Engineering a nanobody against V-type ATP synthase subunit F

A surface that mixes nonpolar and charged side chains poses a problem of balance: burying hydrocarbon is favorable, but taking water away from a polar group is costly unless it finds a new partner. The site considered here, on V-type ATP synthase subunit F from an Acholeplasmataceae bacterium, is such a surface. All structures and outcomes below are computed predictions, and none comes from an experiment.

Target sequence: MQIEIACIGEREDIILFQGIGITTFVLKDRVDVNQKIDELATSGTKIILVSDIFNEAIAETLERYETKPYPIILSLPLSGVQSEKGLEKIRKDVERAIGINIF

Starting nanobody: QVKLQQSGGGLVQPGGSLRLSCAASESIVSRSVAGWYRQAPGNQRELVATIAILGRINYADSVKGRFTISRDNAKNTVYLQMNNLEPGDTAVYYCNLDLTLLGPGGADYWGQGTQVTVSS

Numbering is sequential along each chain and follows no antibody scheme. At the start, binder Val33 (CDR1), Ile53 (CDR2) and Leu101 (CDR3) gather around target Ala97. Each mutant is built from, and compared with, the best design so far, called the working design.

1. The combination Leu54Gln, Arg56His and Leu102Phe is predicted to be deleterious. Binder Leu54 originally lies against target Ile5, Ile47 and Ile98, and binder Arg56 against target Gly99. The mutant cannot be placed reliably. Polar glutamine may suit the isoleucines poorly, but no single mutation can be blamed.

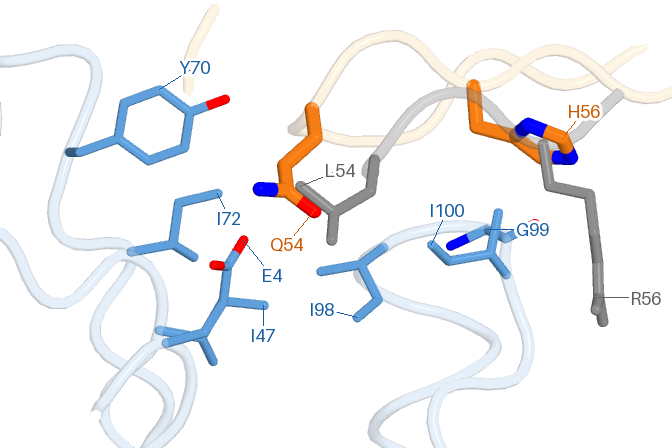
Leu54Gln and Arg56His near target Ile47, Ile98 and Gly99, with old side chains gray, new ones orange and target residues blue. Only one of the repeated predictions is pictured each time, with dashes for its possible hydrogen bonds; only those that persist from model to model count as bonds in the text.

2. Together, Ile53Leu, Asn58Ser and Asp98Trp are predicted to be beneficial, and this mutant becomes the working design. In a shifted pose, binder Leu53 keeps the backbone hydrogen bond to target Ala97 and also reaches Ile47 and Ile72. Tryptophan covers target Asp93, Arg96 and Ala97, whereas aspartate had no lasting partner. Binder position 58 stays unengaged. Added burial probably helps, though the credit cannot be divided.

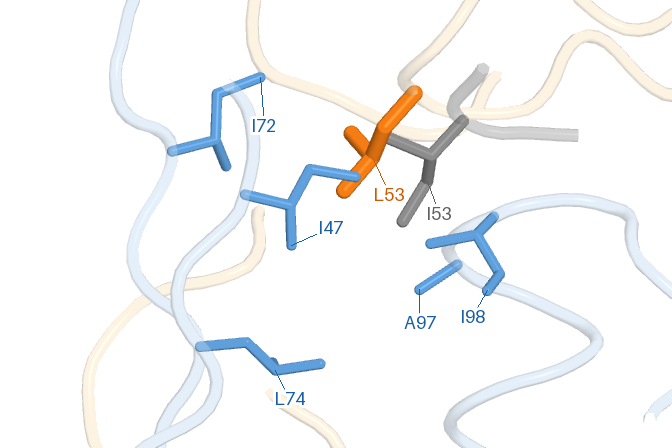
Ile53Leu beside target Ile47, Ile72 and Ala97.

3. Leu54Pro is predicted to be neutral and is not kept. Leucine, now resting on target Glu4, Ile5, Lys46 and Ile47, gives way to a ring that meets target Ile72 and Ile98. One nonpolar contact patch apparently compensates for another.

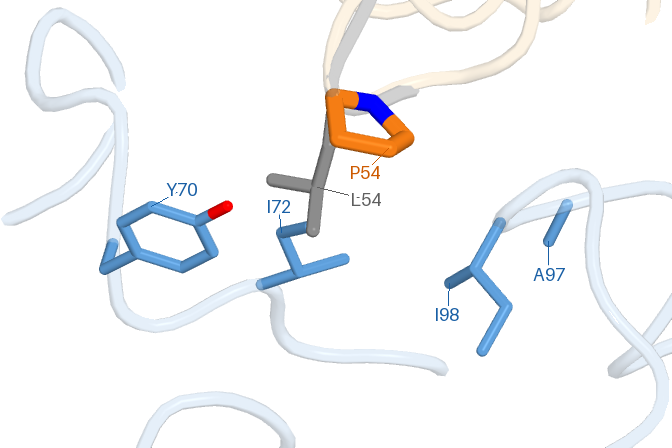
Leu54Pro near target Ile72 and Ile98, with the old binder laid onto the new pose.

4. Arg31Lys is predicted to be strongly beneficial and is carried forward. Arginine hydrogen-bonds to the backbone of target Glu66; lysine adds the backbone of Lys68 and leans on Pro69. Elsewhere, binder Leu47, Ser58 and Ala60 gain contact with target Phe103. The compact ammonium group may fit the loop's carbonyls well, but the distant contacts could matter too.

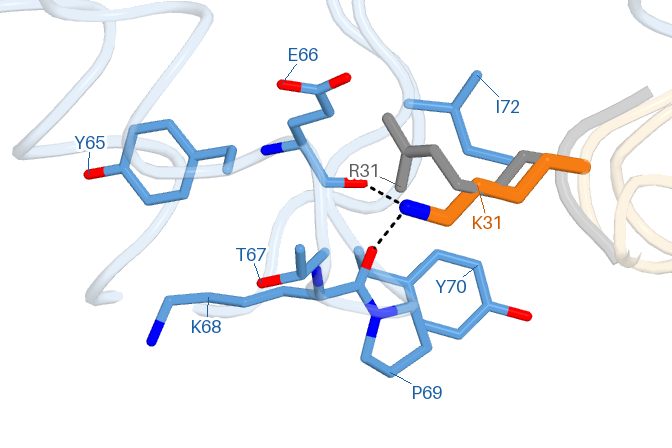
Arg31Lys beside target Glu66, Lys68 and Pro69.

5. Gly106Pro is predicted to be beneficial and joins the working design. Glycine has no stable contact, whereas proline sits against target Leu74 and Leu76, and binder Trp98 now reaches Leu74 as well. The ring plausibly supplies nonpolar surface for this strand while stiffening CDR3.

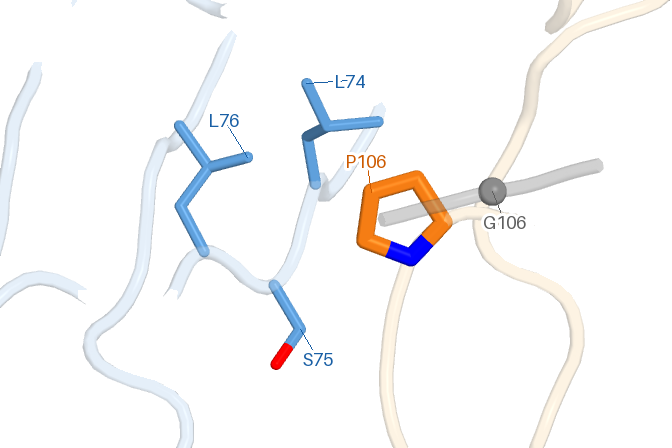
Gly106Pro beside target Leu74, Ser75 and Leu76.

6. The mutant bearing Ile28Arg, Thr100Pro and Gly103Ser is predicted to be beneficial, and all three mutations are kept. Proline stays on target Leu74 but gives up threonine's hydrogen bond to the Ser75 backbone. Binder Arg28 and Ser103 make no persistent contact, while binder Leu102 gains target Asn55 and Ala59. A better-shaped CDR3 is one possible explanation, although no mutation is isolated.

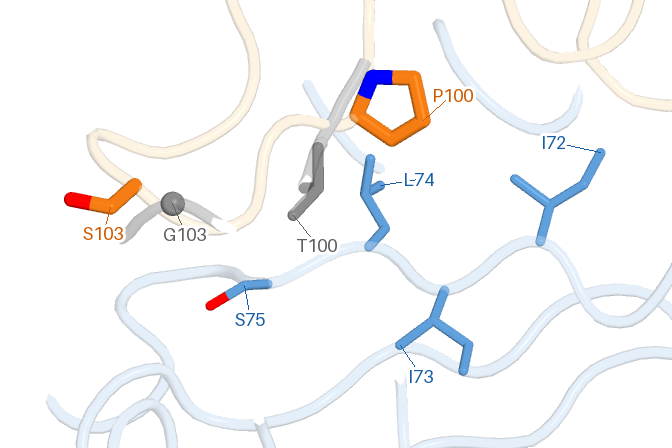
Thr100Pro and Gly103Ser, shown with target Leu74 and Ser75.

7. Lys31Arg is predicted to be neutral, so lysine stays. Lysine bonds to the backbone of target Tyr65, Glu66 and Lys68, and arginine to that of Glu66, Lys68 and Pro69. Either cation can evidently serve this loop, which suggests that lysine's earlier advantage depends on the surrounding sequence.

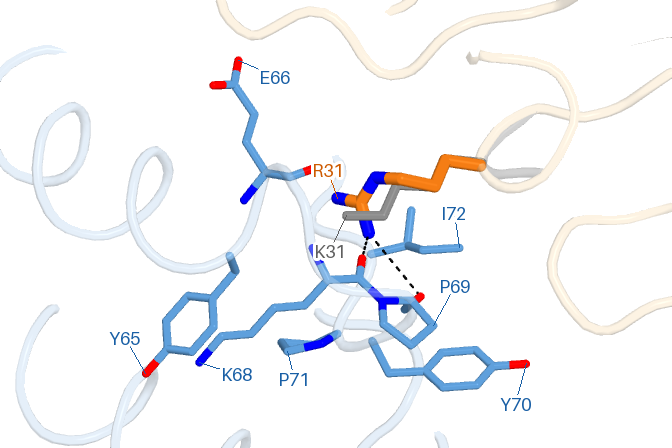
Lys31Arg beside target Tyr65, Glu66, Lys68 and Pro69.

8. In combination, Pro100Val, Leu101Tyr and Gly105Ser are predicted to be deleterious. Valine retains target Leu74, tyrosine meets target Ile73 and Leu74, and serine has no steady partner. Binder Lys31, however, loses target Tyr65 and Ile72, so local gains in CDR3 may come at the expense of CDR1.

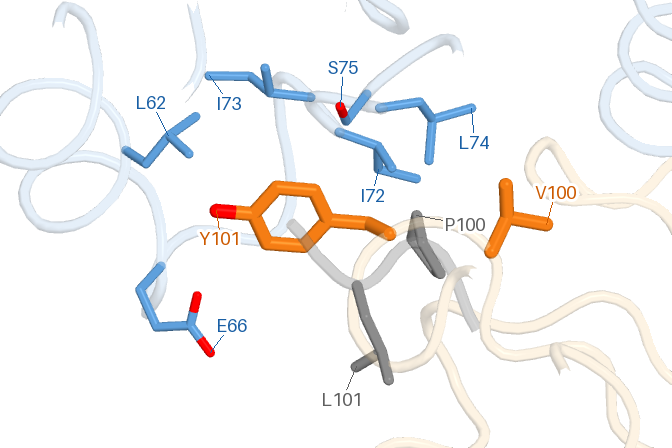
Leu101Tyr and Pro100Val near target Ile73 and Leu74.

9. Pro100Phe is predicted to be deleterious. Phenylalanine contacts target Leu74 as proline does, but binder Pro106 loses its hold on that leucine. Proline's value at position 100 may therefore lie more in shaping the loop than in offering nonpolar surface.

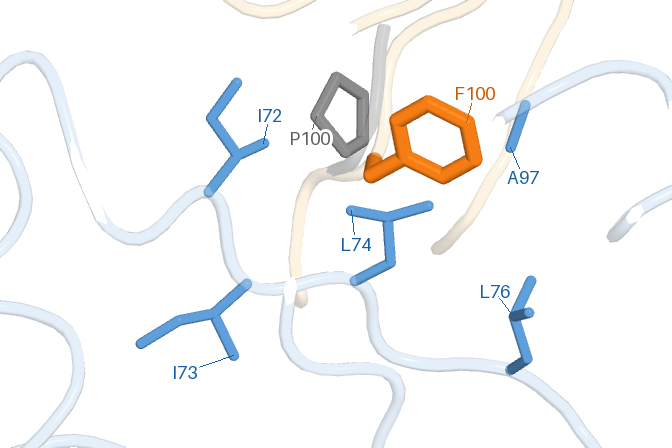
Pro100Phe near target Ile72, Leu74 and Leu76.

10. The set Ser30Asn, Ala52Lys and Pro100Lys is predicted to be strongly deleterious. Binder Asn30 only grazes the target. Where alanine touched just target Ile98, binder Lys52 adds hydrogen bonds to the backbone of target Glu95 and Arg96. Yet binder Lys100 leaves target Leu74, and binder Leu47 leaves target Phe103. The new bonds apparently cannot repay the lost packing.

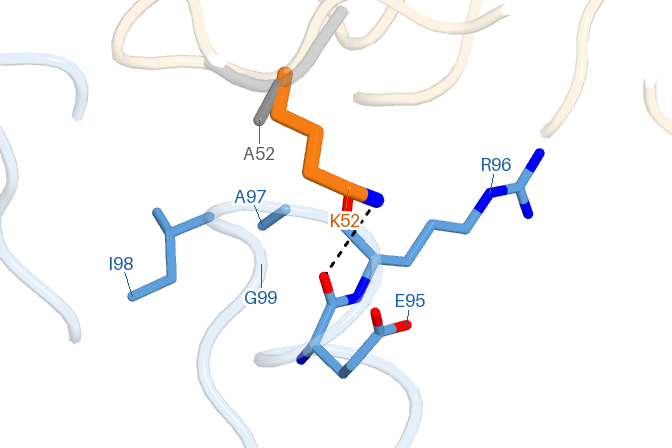
Ala52Lys beside target Glu95, Arg96 and Ile98.

11. Trp98Asp is predicted to be strongly deleterious. The indole spans target Leu74, Asp93, Arg96 and Ala97, whereas aspartate offers only a salt bridge to Arg96. Binder Lys31 also loses part of its grip. An ion pair seems a poor substitute for a broad ring bridging strand and helix.

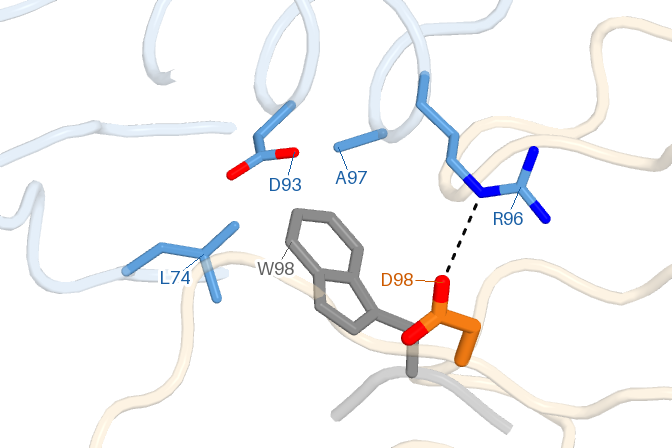
Trp98Asp among target Leu74, Asp93, Arg96 and Ala97.

12. Leu54His is predicted to be strongly deleterious. Histidine keeps target Ile47 and gains Ile98, but abandons Glu4, Ile5 and Lys46. Since proline also leaves those residues and is tolerated, the polarity or shape of imidazole among isoleucines is the likelier cause.

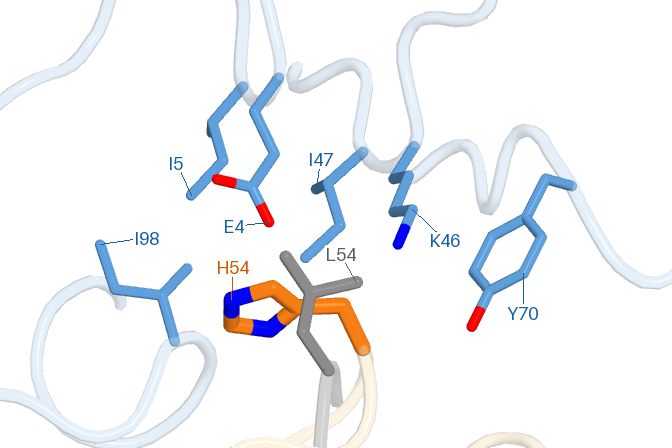
Leu54His near target Ile5, Ile47 and Ile98.

13. Combining Lys31Phe, Val33Glu and Ala52His is predicted to be strongly deleterious. No dependable binding geometry emerges, so contacts cannot explain the result. Phenylalanine cannot donate lysine's hydrogen bonds, and the larger residues at binder positions 33 and 52 may crowd target Arg96 and Ile98.

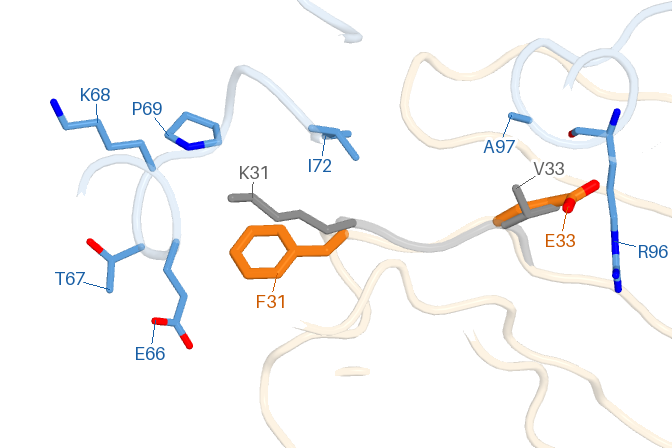
Lys31Phe and Val33Glu near target Glu66, Lys68 and Arg96, with the mutant laid onto the earlier design's pose.

14. Leu53Phe, Ser58Arg and Leu101Met are jointly predicted to be strongly deleterious. Phenylalanine preserves the contacts of binder Leu53, and methionine only brushes the target. Arginine trades serine's contacts with target Ile102 and Phe103 for Gly99 and a salt bridge to Glu95, while binder Leu47 and Ala60 also release Phe103. Uncovering this nonpolar tail plausibly contributes to the loss.

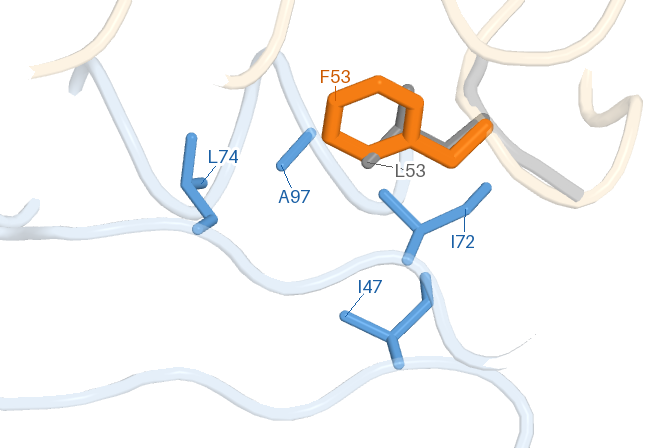
Leu53Phe beside target Ile47, Ile72 and Ala97.

15. The mutant with Trp98Asp, Leu99Arg and Pro100Thr is predicted to be strongly deleterious. The pose shifts, and binder Arg99 and Arg28 form salt bridges with target Glu66, but binder positions 98 and 100 both disengage. Losing tryptophan, already costly alone, may be explanation enough.

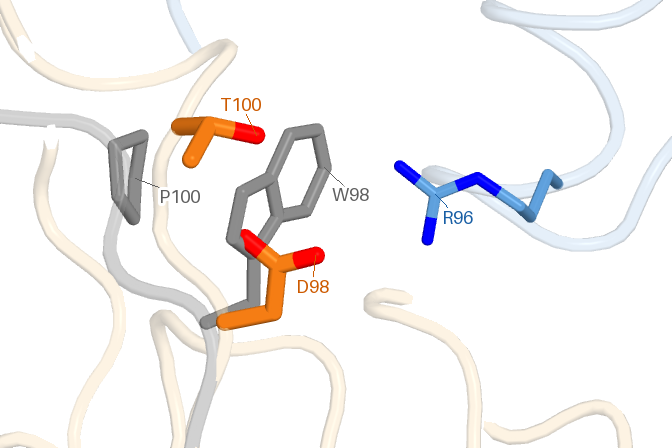
Trp98Asp and Pro100Thr shown with target Arg96, the old binder laid onto the new pose.

16. Pro106Val is predicted to be deleterious. Proline lies against target Leu74 and Leu76, whereas valine finds no lasting contact, and binder Leu102 slips from target Ala59. Because valine is also nonpolar, proline's constraint on the backbone is probably what matters.

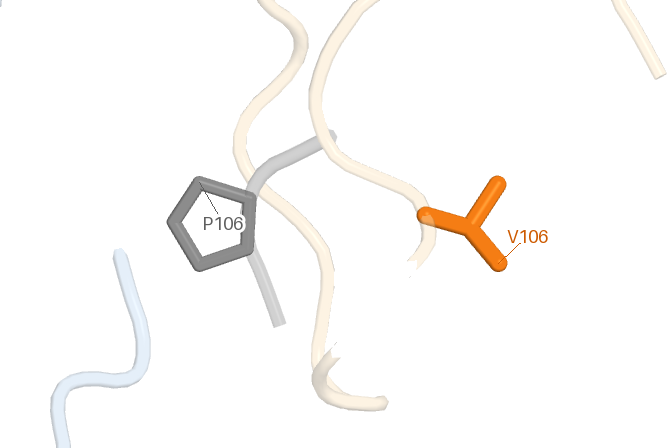
Pro106Val, with the old binder laid onto the new pose and no target residue close enough to draw.

The best design overall is mutant 6, which is predicted to bind far better than the start and has a confidently modelled interface. It carries Ile28Arg, Arg31Lys, Ile53Leu, Asn58Ser, Asp98Trp, Thr100Pro, Gly103Ser and Gly106Pro.

Final nanobody: QVKLQQSGGGLVQPGGSLRLSCAASESRVSKSVAGWYRQAPGNQRELVATIALLGRISYADSVKGRFTISRDNAKNTVYLQMNNLEPGDTAVYYCNLWLPLLSPGPADYWGQGTQVTVSS

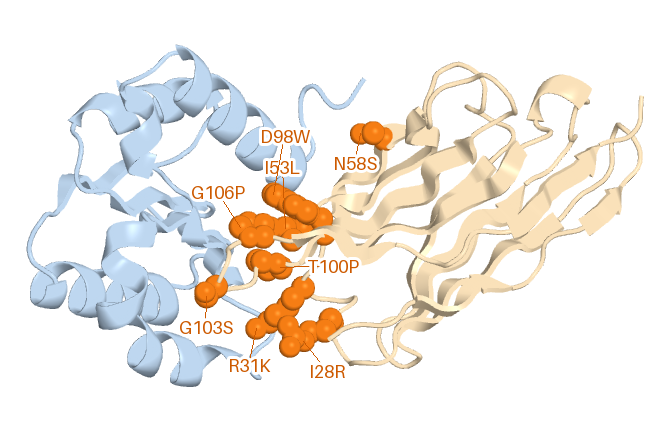
The final complex, with the target pale blue, the binder pale orange and side chains that differ from the start as orange spheres.

For this target, the predictions favor broad nonpolar coverage supported by well-placed hydrogen bonds. In CDR3, that means tryptophan at 98 between target Leu74 and the Arg96 helix, and prolines at 100 and 106 along the Leu74 strand. In CDR2, it means leucine at 53 and a nonpolar residue, leucine or proline, at 54 among the target's isoleucines. Binder position 31 suits a cationic donor, lysine or in the final context arginine, for the backbone around target Glu66. Small residues at binder positions 52 and 58 also appear preferable, though that evidence comes only from combined mutations.

The predictions disfavor histidine at binder position 54, replacing either of those CDR3 prolines, and giving up packing on target Leu74 or Phe103 in exchange for a salt bridge.